Side-chain swaps in a minibinder against isochorismate pyruvate lyase

The target was isochorismate pyruvate lyase from the Cyanobacteriota/Melainabacteria group, or possibly one domain of it.

Target sequence: MTFYRHFTATEWEPKVGYCRALRAENFIYLSGTAPIDEDGNTFAPGDAYAQACRCFEIIRDTLQAMGSGLHQTVRTRMYVTDISQWQAFGKAHQEFFGEHPPVTTMVEVKALIAPDMLIEVEAEAIA

Starting minibinder, 65 residues: QEYVEIVVKSDDEEELRRIAREIADILVKAGFEKVSKRPKQYRSDDYQAYFIFPPNRLVVIIRRR

Backbone model:
Amino acid sequence: MTFYRHFTATEWEPKVGYCRALRAENFIYLSGTAPIDEDGNTFAPGDAYAQACRCFEIIRDTLQAMGSGLHQTVRTRMYVTDISQWQAFGKAHQEFFGEHPPVTTMVEVKALIAPDMLIEVEAEAIA
Amino acid sequence: QEYVEIVVKSDDEEELRRIAREIADILVKAGFEKVSKRPKQYRSDDYQAYFIFPPNRLVVIIRRR
């Protein structure tokens, strides 16, 4: 089985030893996606809906680079720092995945890598 | 607490991109500057504007910095 790894131009991928996405035949696994702008800063601090949307936009771009799309996503996991904002995260998730809904999990975690990150999203797809 | 949301729904992606450009042009005339191309983001002294593209829609959020 051949593994195709997609990398972005971040310094963290080689320093930590991970890729943005990995494809094995039709199975696609994405690393956790943080809501970052093109400079690597947290997008839309304080806005749960906008941060979730940003994560899903990055996931869409990553899937397209792997020859897939949002419609082929089978699982999402949302790691959030304030579960009381689940409706804002859920609104974003419905807007991006509602036509082809994946299985999903949302759980609260103590912290993400930056203090102004409200959400990080893990995704899997089958092309 | 100043928060403005503009939502445009369309199944025509090119139309959404054109409307986003028109909104961005209005923001520039109002004193905003481009901060980022991807994600599309503009900023003035007091406000910032985020452009988000869910499937079949454009969402522009303008809020105080």

The site on the target combined loop residues (D37 to D39 and F43 to D47) with helical ones, including Y49, A50, C53, R54, E57, R60, K91, E95 and F96. None of the binders was made or tested, so all structures and outcomes are computed predictions. Each variant was built on the best design so far, called the template, and every swap refers to the binder.

1. Once the binder acquired V59T and R63G, the complex was predicted to be far less stable. On strand 5, binder R63 had formed a salt bridge with target D47, which glycine could not replace, while position 59 only grazed target Y49 before and after. The lost charge pair and glycine's poor fit to strands were plausible causes, but neither swap was tried alone.

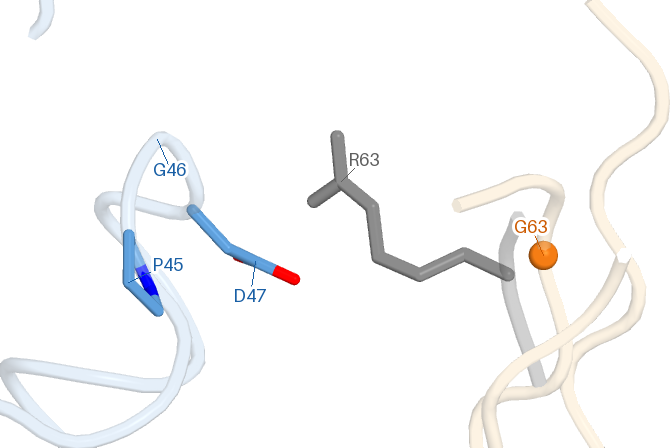
R63G beside target P45, G46 and D47, with the old side chain gray, the new one orange and target residues blue. Dashes in these pictures mark polar contacts in a single prediction; only those that persist from model to model count as bonds in the text.

2. I52V, compared with the template, gave better predicted binding. Isoleucine on strand 4 had rested against target A50 and C53, whereas valine, one carbon smaller, lay against F43 and C53. Binder Q41 also gained contacts with target D37 and F43, and binder R38 with target E38, suggesting that the smaller residue let the binder settle more snugly. This variant became the template.

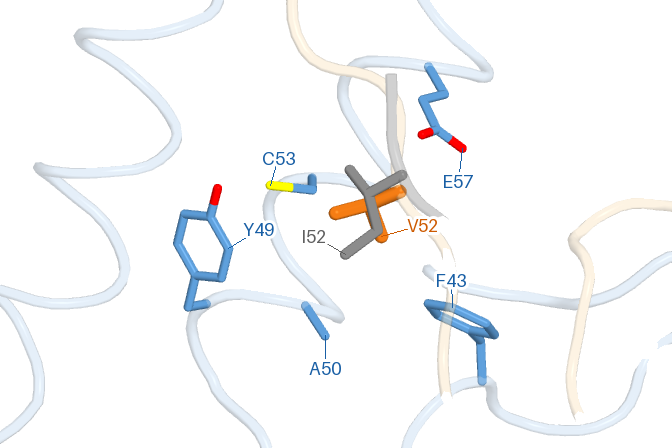
I52V among target F43, A50 and C53.

3. With Q41V, the modelled binder appeared to hold the target about as tightly. On strand 3, valine kept glutamine's contact with target F43 but lost its hydrogen bond to target D37. New packing by binder I61 and R63 may have compensated. The swap was not kept.

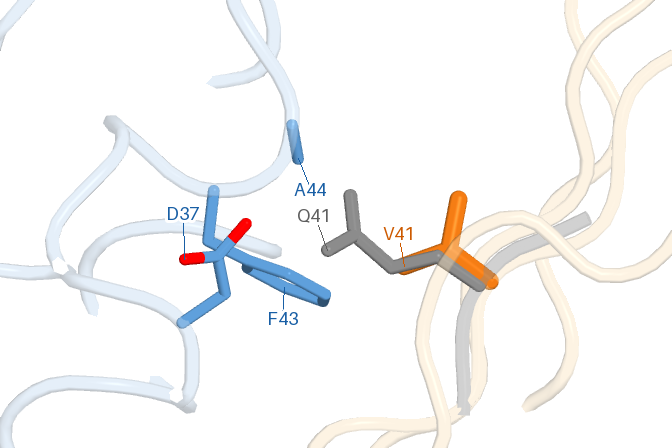
Q41V near target D37, F43 and A44.

4. Judged against the template, P54Y with R63N conferred greatly diminished predicted binding. Binder P54 had sat against target E95 and F96, and binder R63 had paired with target D47. The variant could not be placed reliably, so its contacts were unknown. Replacing a rigid loop proline with a bulky ring, removing the charge, or both could have been responsible.

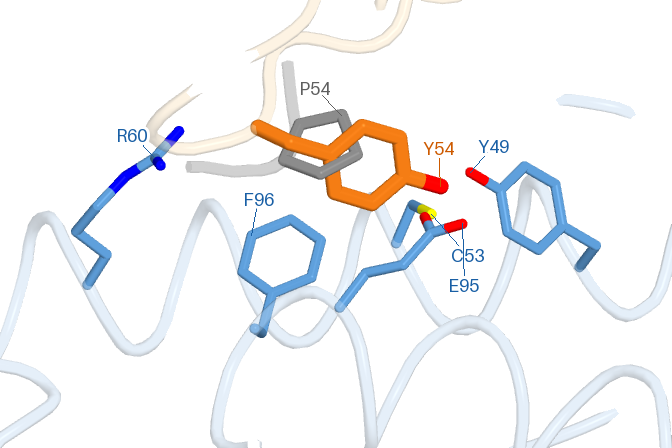
P54Y, laid onto the template's pose, near target R60, E95 and F96.

5. When the binder acquired I61N, the complex was expected to be less stable. Isoleucine on strand 5 had packed against the ring of target Y49; asparagine instead hydrogen-bonded to target D47. A polar bond formed in competition with water probably did not repay the loss of nonpolar contact.

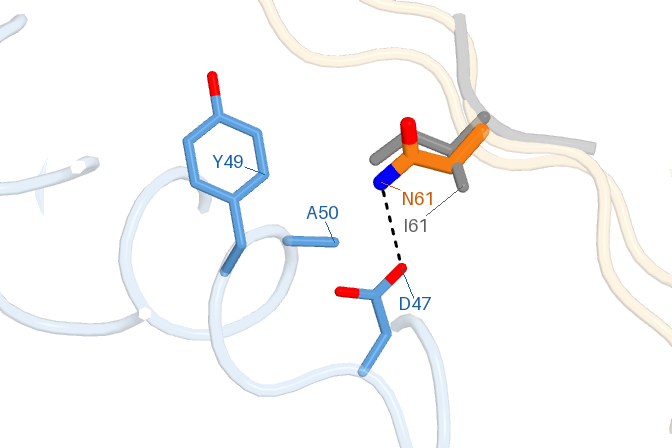
I61N beside target D47, Y49 and A50.

6. K37S with V52I, set against the template, gave worse predicted binding. Serine preserved lysine's backbone hydrogen bond to target E38. Isoleucine returned to target A50 and C53, leaving F43, and binder Q41 lost its bond to target D37. This reversal of variant 2 pointed to position 52, although a cost from K37S could not be excluded.

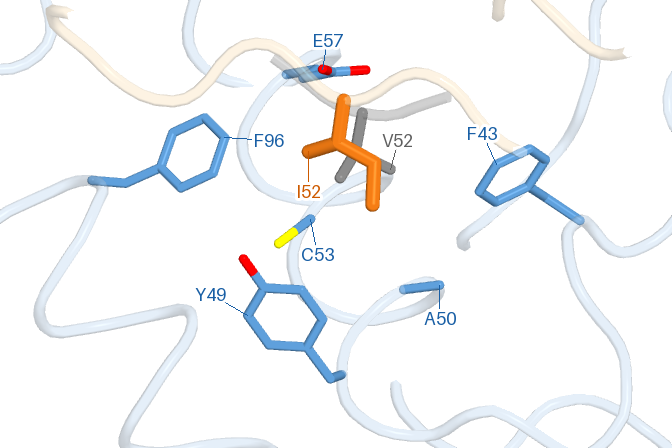
V52I among target F43, A50 and C53.

7. With V52Y, the modelled binder appeared to hold the target far less tightly. Valine had fitted against target F43 and C53, but no dependable binding arrangement emerged for tyrosine. Since even isoleucine was less favored here, the space was probably too small for an aromatic ring.

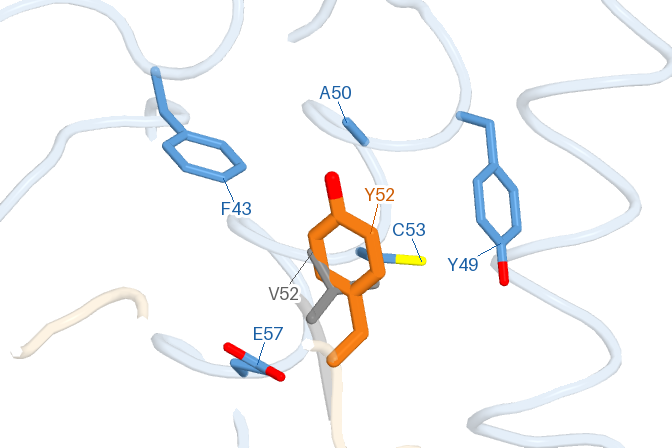
V52Y with target F43, Y49, C53 and E57.

8. Relative to the template, P55W with I61N conferred much weaker predicted binding. The swaps replaced a loop proline touching target F96 and an isoleucine touching target Y49, and the binder's position became uncertain. I61N alone had cost less in variant 5, suggesting that tryptophan added to the harm.

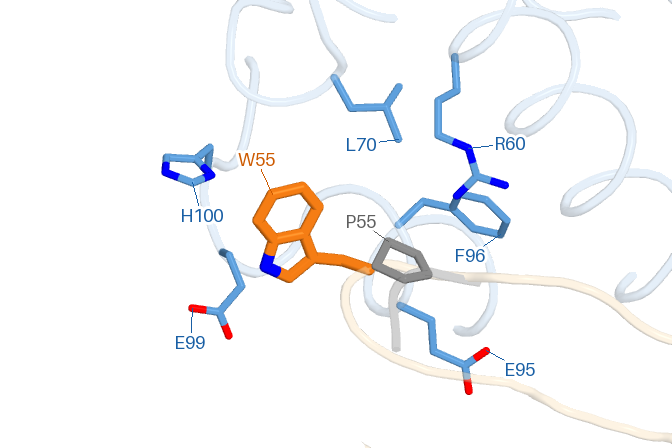
P55W near target L70, E95 and F96.

9. Given Q48H, F51E and I61V, the binder was predicted to form a far less stable complex. On strand 4, binder Q48 and F51 had only brushed target P45 and F43, respectively, while binder I61 had leaned on target Y49. With no trustworthy placement for the variant, contacts could not settle the cause. Valine may have covered the ring less well, or glutamate may have disturbed the binder's own fold.

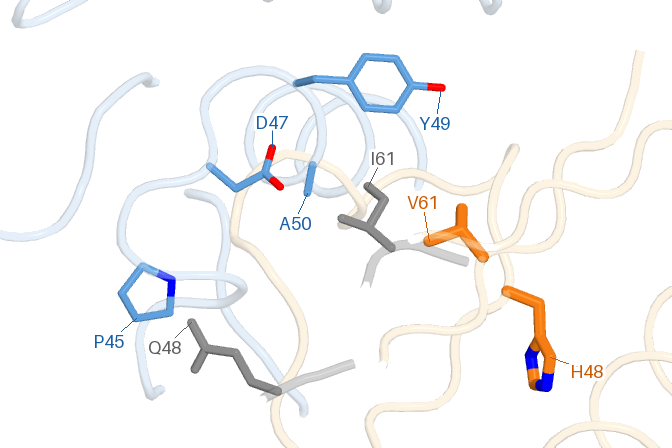
I61V and Q48H, laid onto the template's pose, near target P45, D47, Y49 and A50.

10. R38D with Q41V came out roughly equivalent to the template in predicted binding. Binder R38 had packed against target E38 and shared a main-chain hydrogen bond with it, whereas aspartate only skimmed target E38 and R54. Valine again kept target F43 and gave up D37. The contacts did not explain why these losses cost so little, and the template stayed.

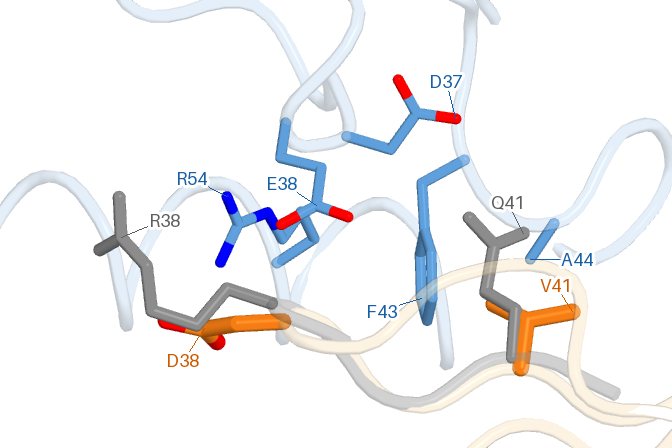
R38D and Q41V near target D37, E38, F43 and R54.

11. With R38D, P39G and R57K, the modelled binder appeared to bind about as tightly as before. Glycine lost proline's packing against target D37, F43 and R54, and aspartate sat near the like-charged target E38. Lysine, however, preserved the salt bridge to target E95, and binder K37 traded its bond to target E38 for a salt bridge with target D39, perhaps offsetting the losses. None of the swaps was retained.

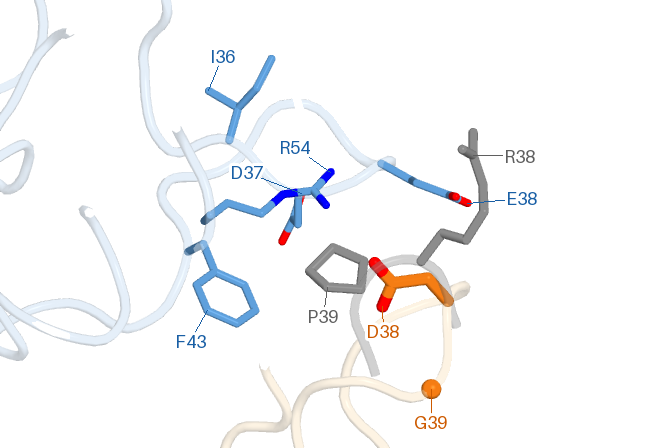
R38D and P39G beside target D37, E38, F43 and R54.

12. Judged against the template, S36T with R38D conferred improved predicted binding. On strand 2, serine had scarcely reached target D37 and E38; threonine, with its extra methyl group, packed against both. Aspartate kept the main-chain bond to target E38 and formed a salt bridge with target R54. R38D had brought no gain in its earlier combinations, which hinted at a role for threonine without isolating it. Both swaps entered the template.

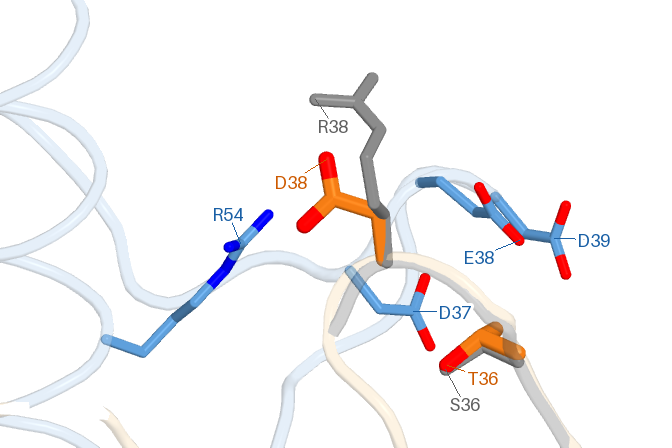
S36T and R38D beside target D37, E38, D39 and R54.

13. Once the binder acquired K40R and N56R, the complex was expected to be less stable. Neither loop position had made a lasting contact, and the arginines formed salt bridges with target E57 and E99, respectively. Yet binder R40 also approached the positive target R54, while binder D38 lost both its bridge to that residue and its bond between main chains with target E38. Disturbing this loop may have outweighed the new pairs.

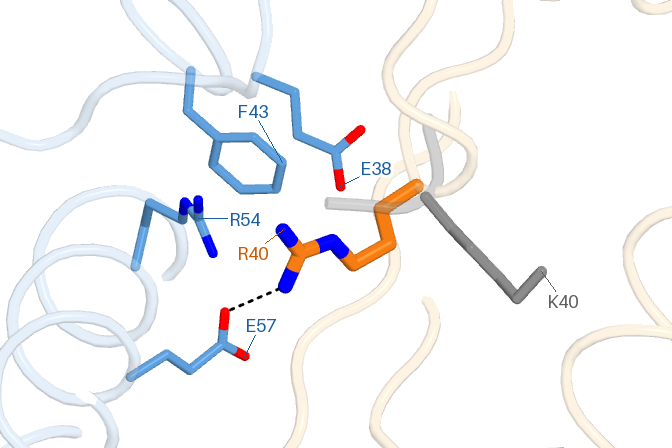
K40R near target E38, F43, R54 and E57.

14. Q41K with P55W, compared with the template, gave far worse predicted binding. Lysine lost glutamine's contacts with target D37 and F43. Tryptophan left target F96, where proline had rested, for E99 and a main-chain bond with E95, and binder R17 came near the like-charged target R60. Both variants containing P55W had now fared badly, suggesting that this loop suited proline, though each carried a second swap.

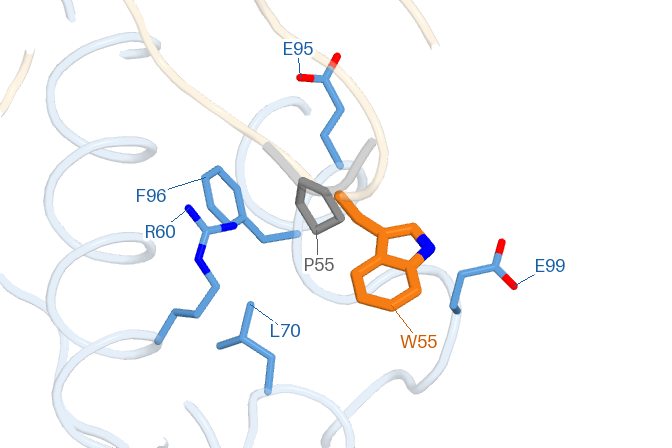
P55W near target R60, E95, F96 and E99.

15. With D12S, the modelled binder appeared to bind about equally tightly. Neither residue at this loop position engaged the target, which probably explained the indifference. The template kept D12.

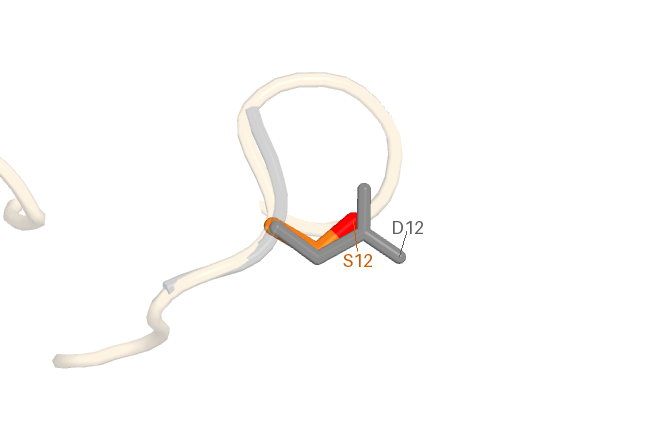
D12S, with no target residue close enough to be drawn.

16. Relative to the template, K40L with R57Y conferred sharply diminished predicted binding. Binder K40 had lacked a steady partner, but binder R57 on strand 5 had lain against target E95 and formed a salt bridge with it. The variant found no reliable orientation. Since lysine had been tolerated at position 57 in variant 11, losing the positive charge there was a plausible, unisolated cause.

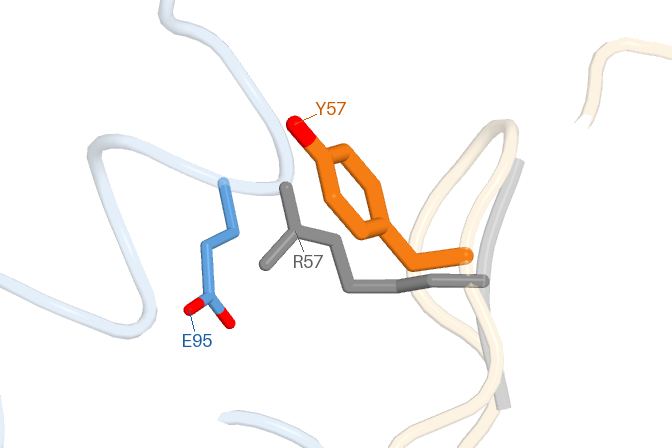
R57Y beside target E95.

17. When the updated template acquired Q41V, the complex was predicted to be about as stable as before. Valine again held target F43 without bonding to D37, and binder D38 lost its salt bridge to target R54. Neither polar interaction seemed essential, but the swap was not adopted.

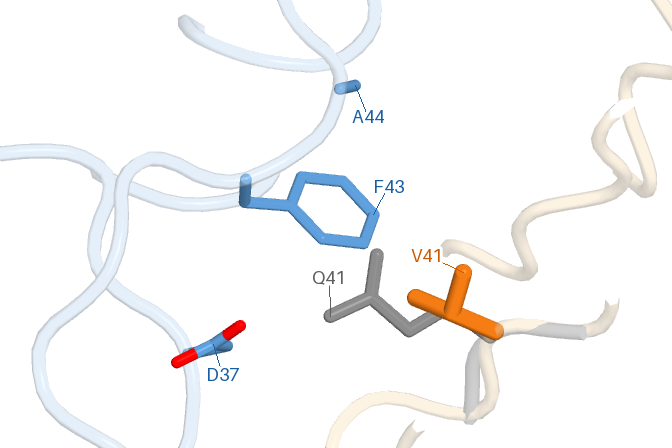
Q41V beside target D37, F43 and A44.

18. D38N came out about level with the template in predicted binding. Neutral asparagine kept aspartate's backbone hydrogen bonds to target E38 and dropped the salt bridge to target R54, again suggesting that this bridge added little. The template was unchanged.

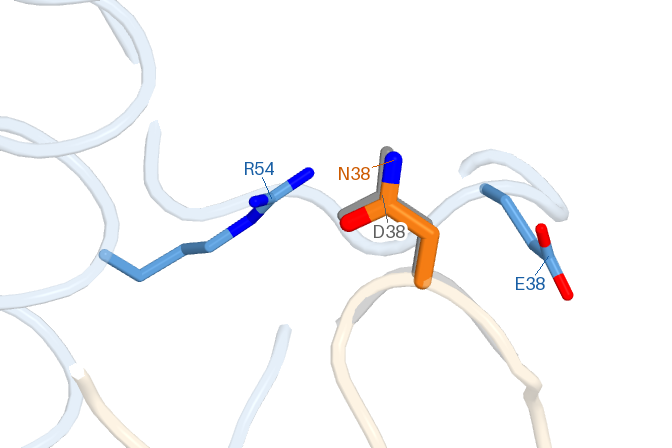
D38N near target E38 and R54.

19. With Y3R, D38N and K40R, the modelled binder appeared to hold the target more tightly. On strand 1, tyrosine had made no lasting contact, whereas arginine formed a salt bridge with target D47; binder R63 also gained a hydrogen bond to the backbone of target G46. Asparagine kept the bonds to target E38, and binder position 40, previously unengaged, merely brushed target F43. D38N alone had been neutral, so Y3R seemed the likeliest contributor, though it was never tried separately. All three swaps were kept.

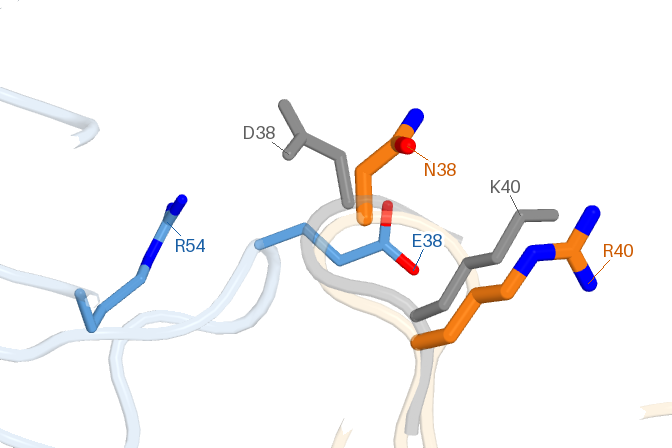
D38N and K40R near target E38 and R54.

Variant 19 was the best design overall, carrying Y3R, S36T, R38N, K40R and I52V relative to the start. Its predicted binding was far better than the starting binder's, and its interface was modelled with confidence.

Final sequence: QERVEIVVKSDDEEELRRIAREIADILVKAGFEKVTKNPRQYRSDDYQAYFVFPPNRLVVIIRRR

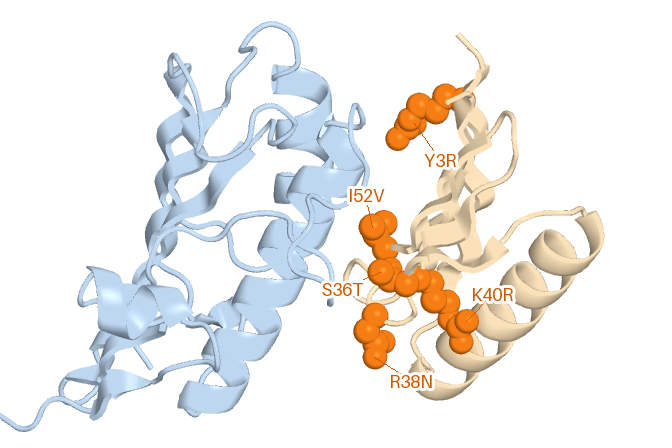
The final complex, with the target pale blue, the binder pale orange and side chains that differ from the start as orange spheres.

The predictions favored a compact nonpolar center: valine at binder position 52 against target F43 and C53, isoleucine at 61 against target Y49 and A50, and prolines at 54 and 55 against target F96. Around it, they favored positive side chains facing acidic ones, with binder R3 and R63 at target D47 and arginine or lysine at binder 57 facing target E95. Support for the prolines and these charges came from combined swaps. Binder E5, Y50 and F53 also engaged the target, at sites including K91, F43 and E57 respectively, but were never varied.

Along the target's D37 and E38 loop, the favored designs used threonine at binder 36 and backbone hydrogen bonds from 37 and 38. Binder position 38 accepted aspartate or asparagine, and 41 accepted glutamine or valine. The predictions argued against side chains larger than valine at binder 52 and a polar one at 61. Less directly, they disfavored aromatic rings at 54 or 55, loss of positive charge at 57 or 63, and new salt bridges bought at the expense of established contacts.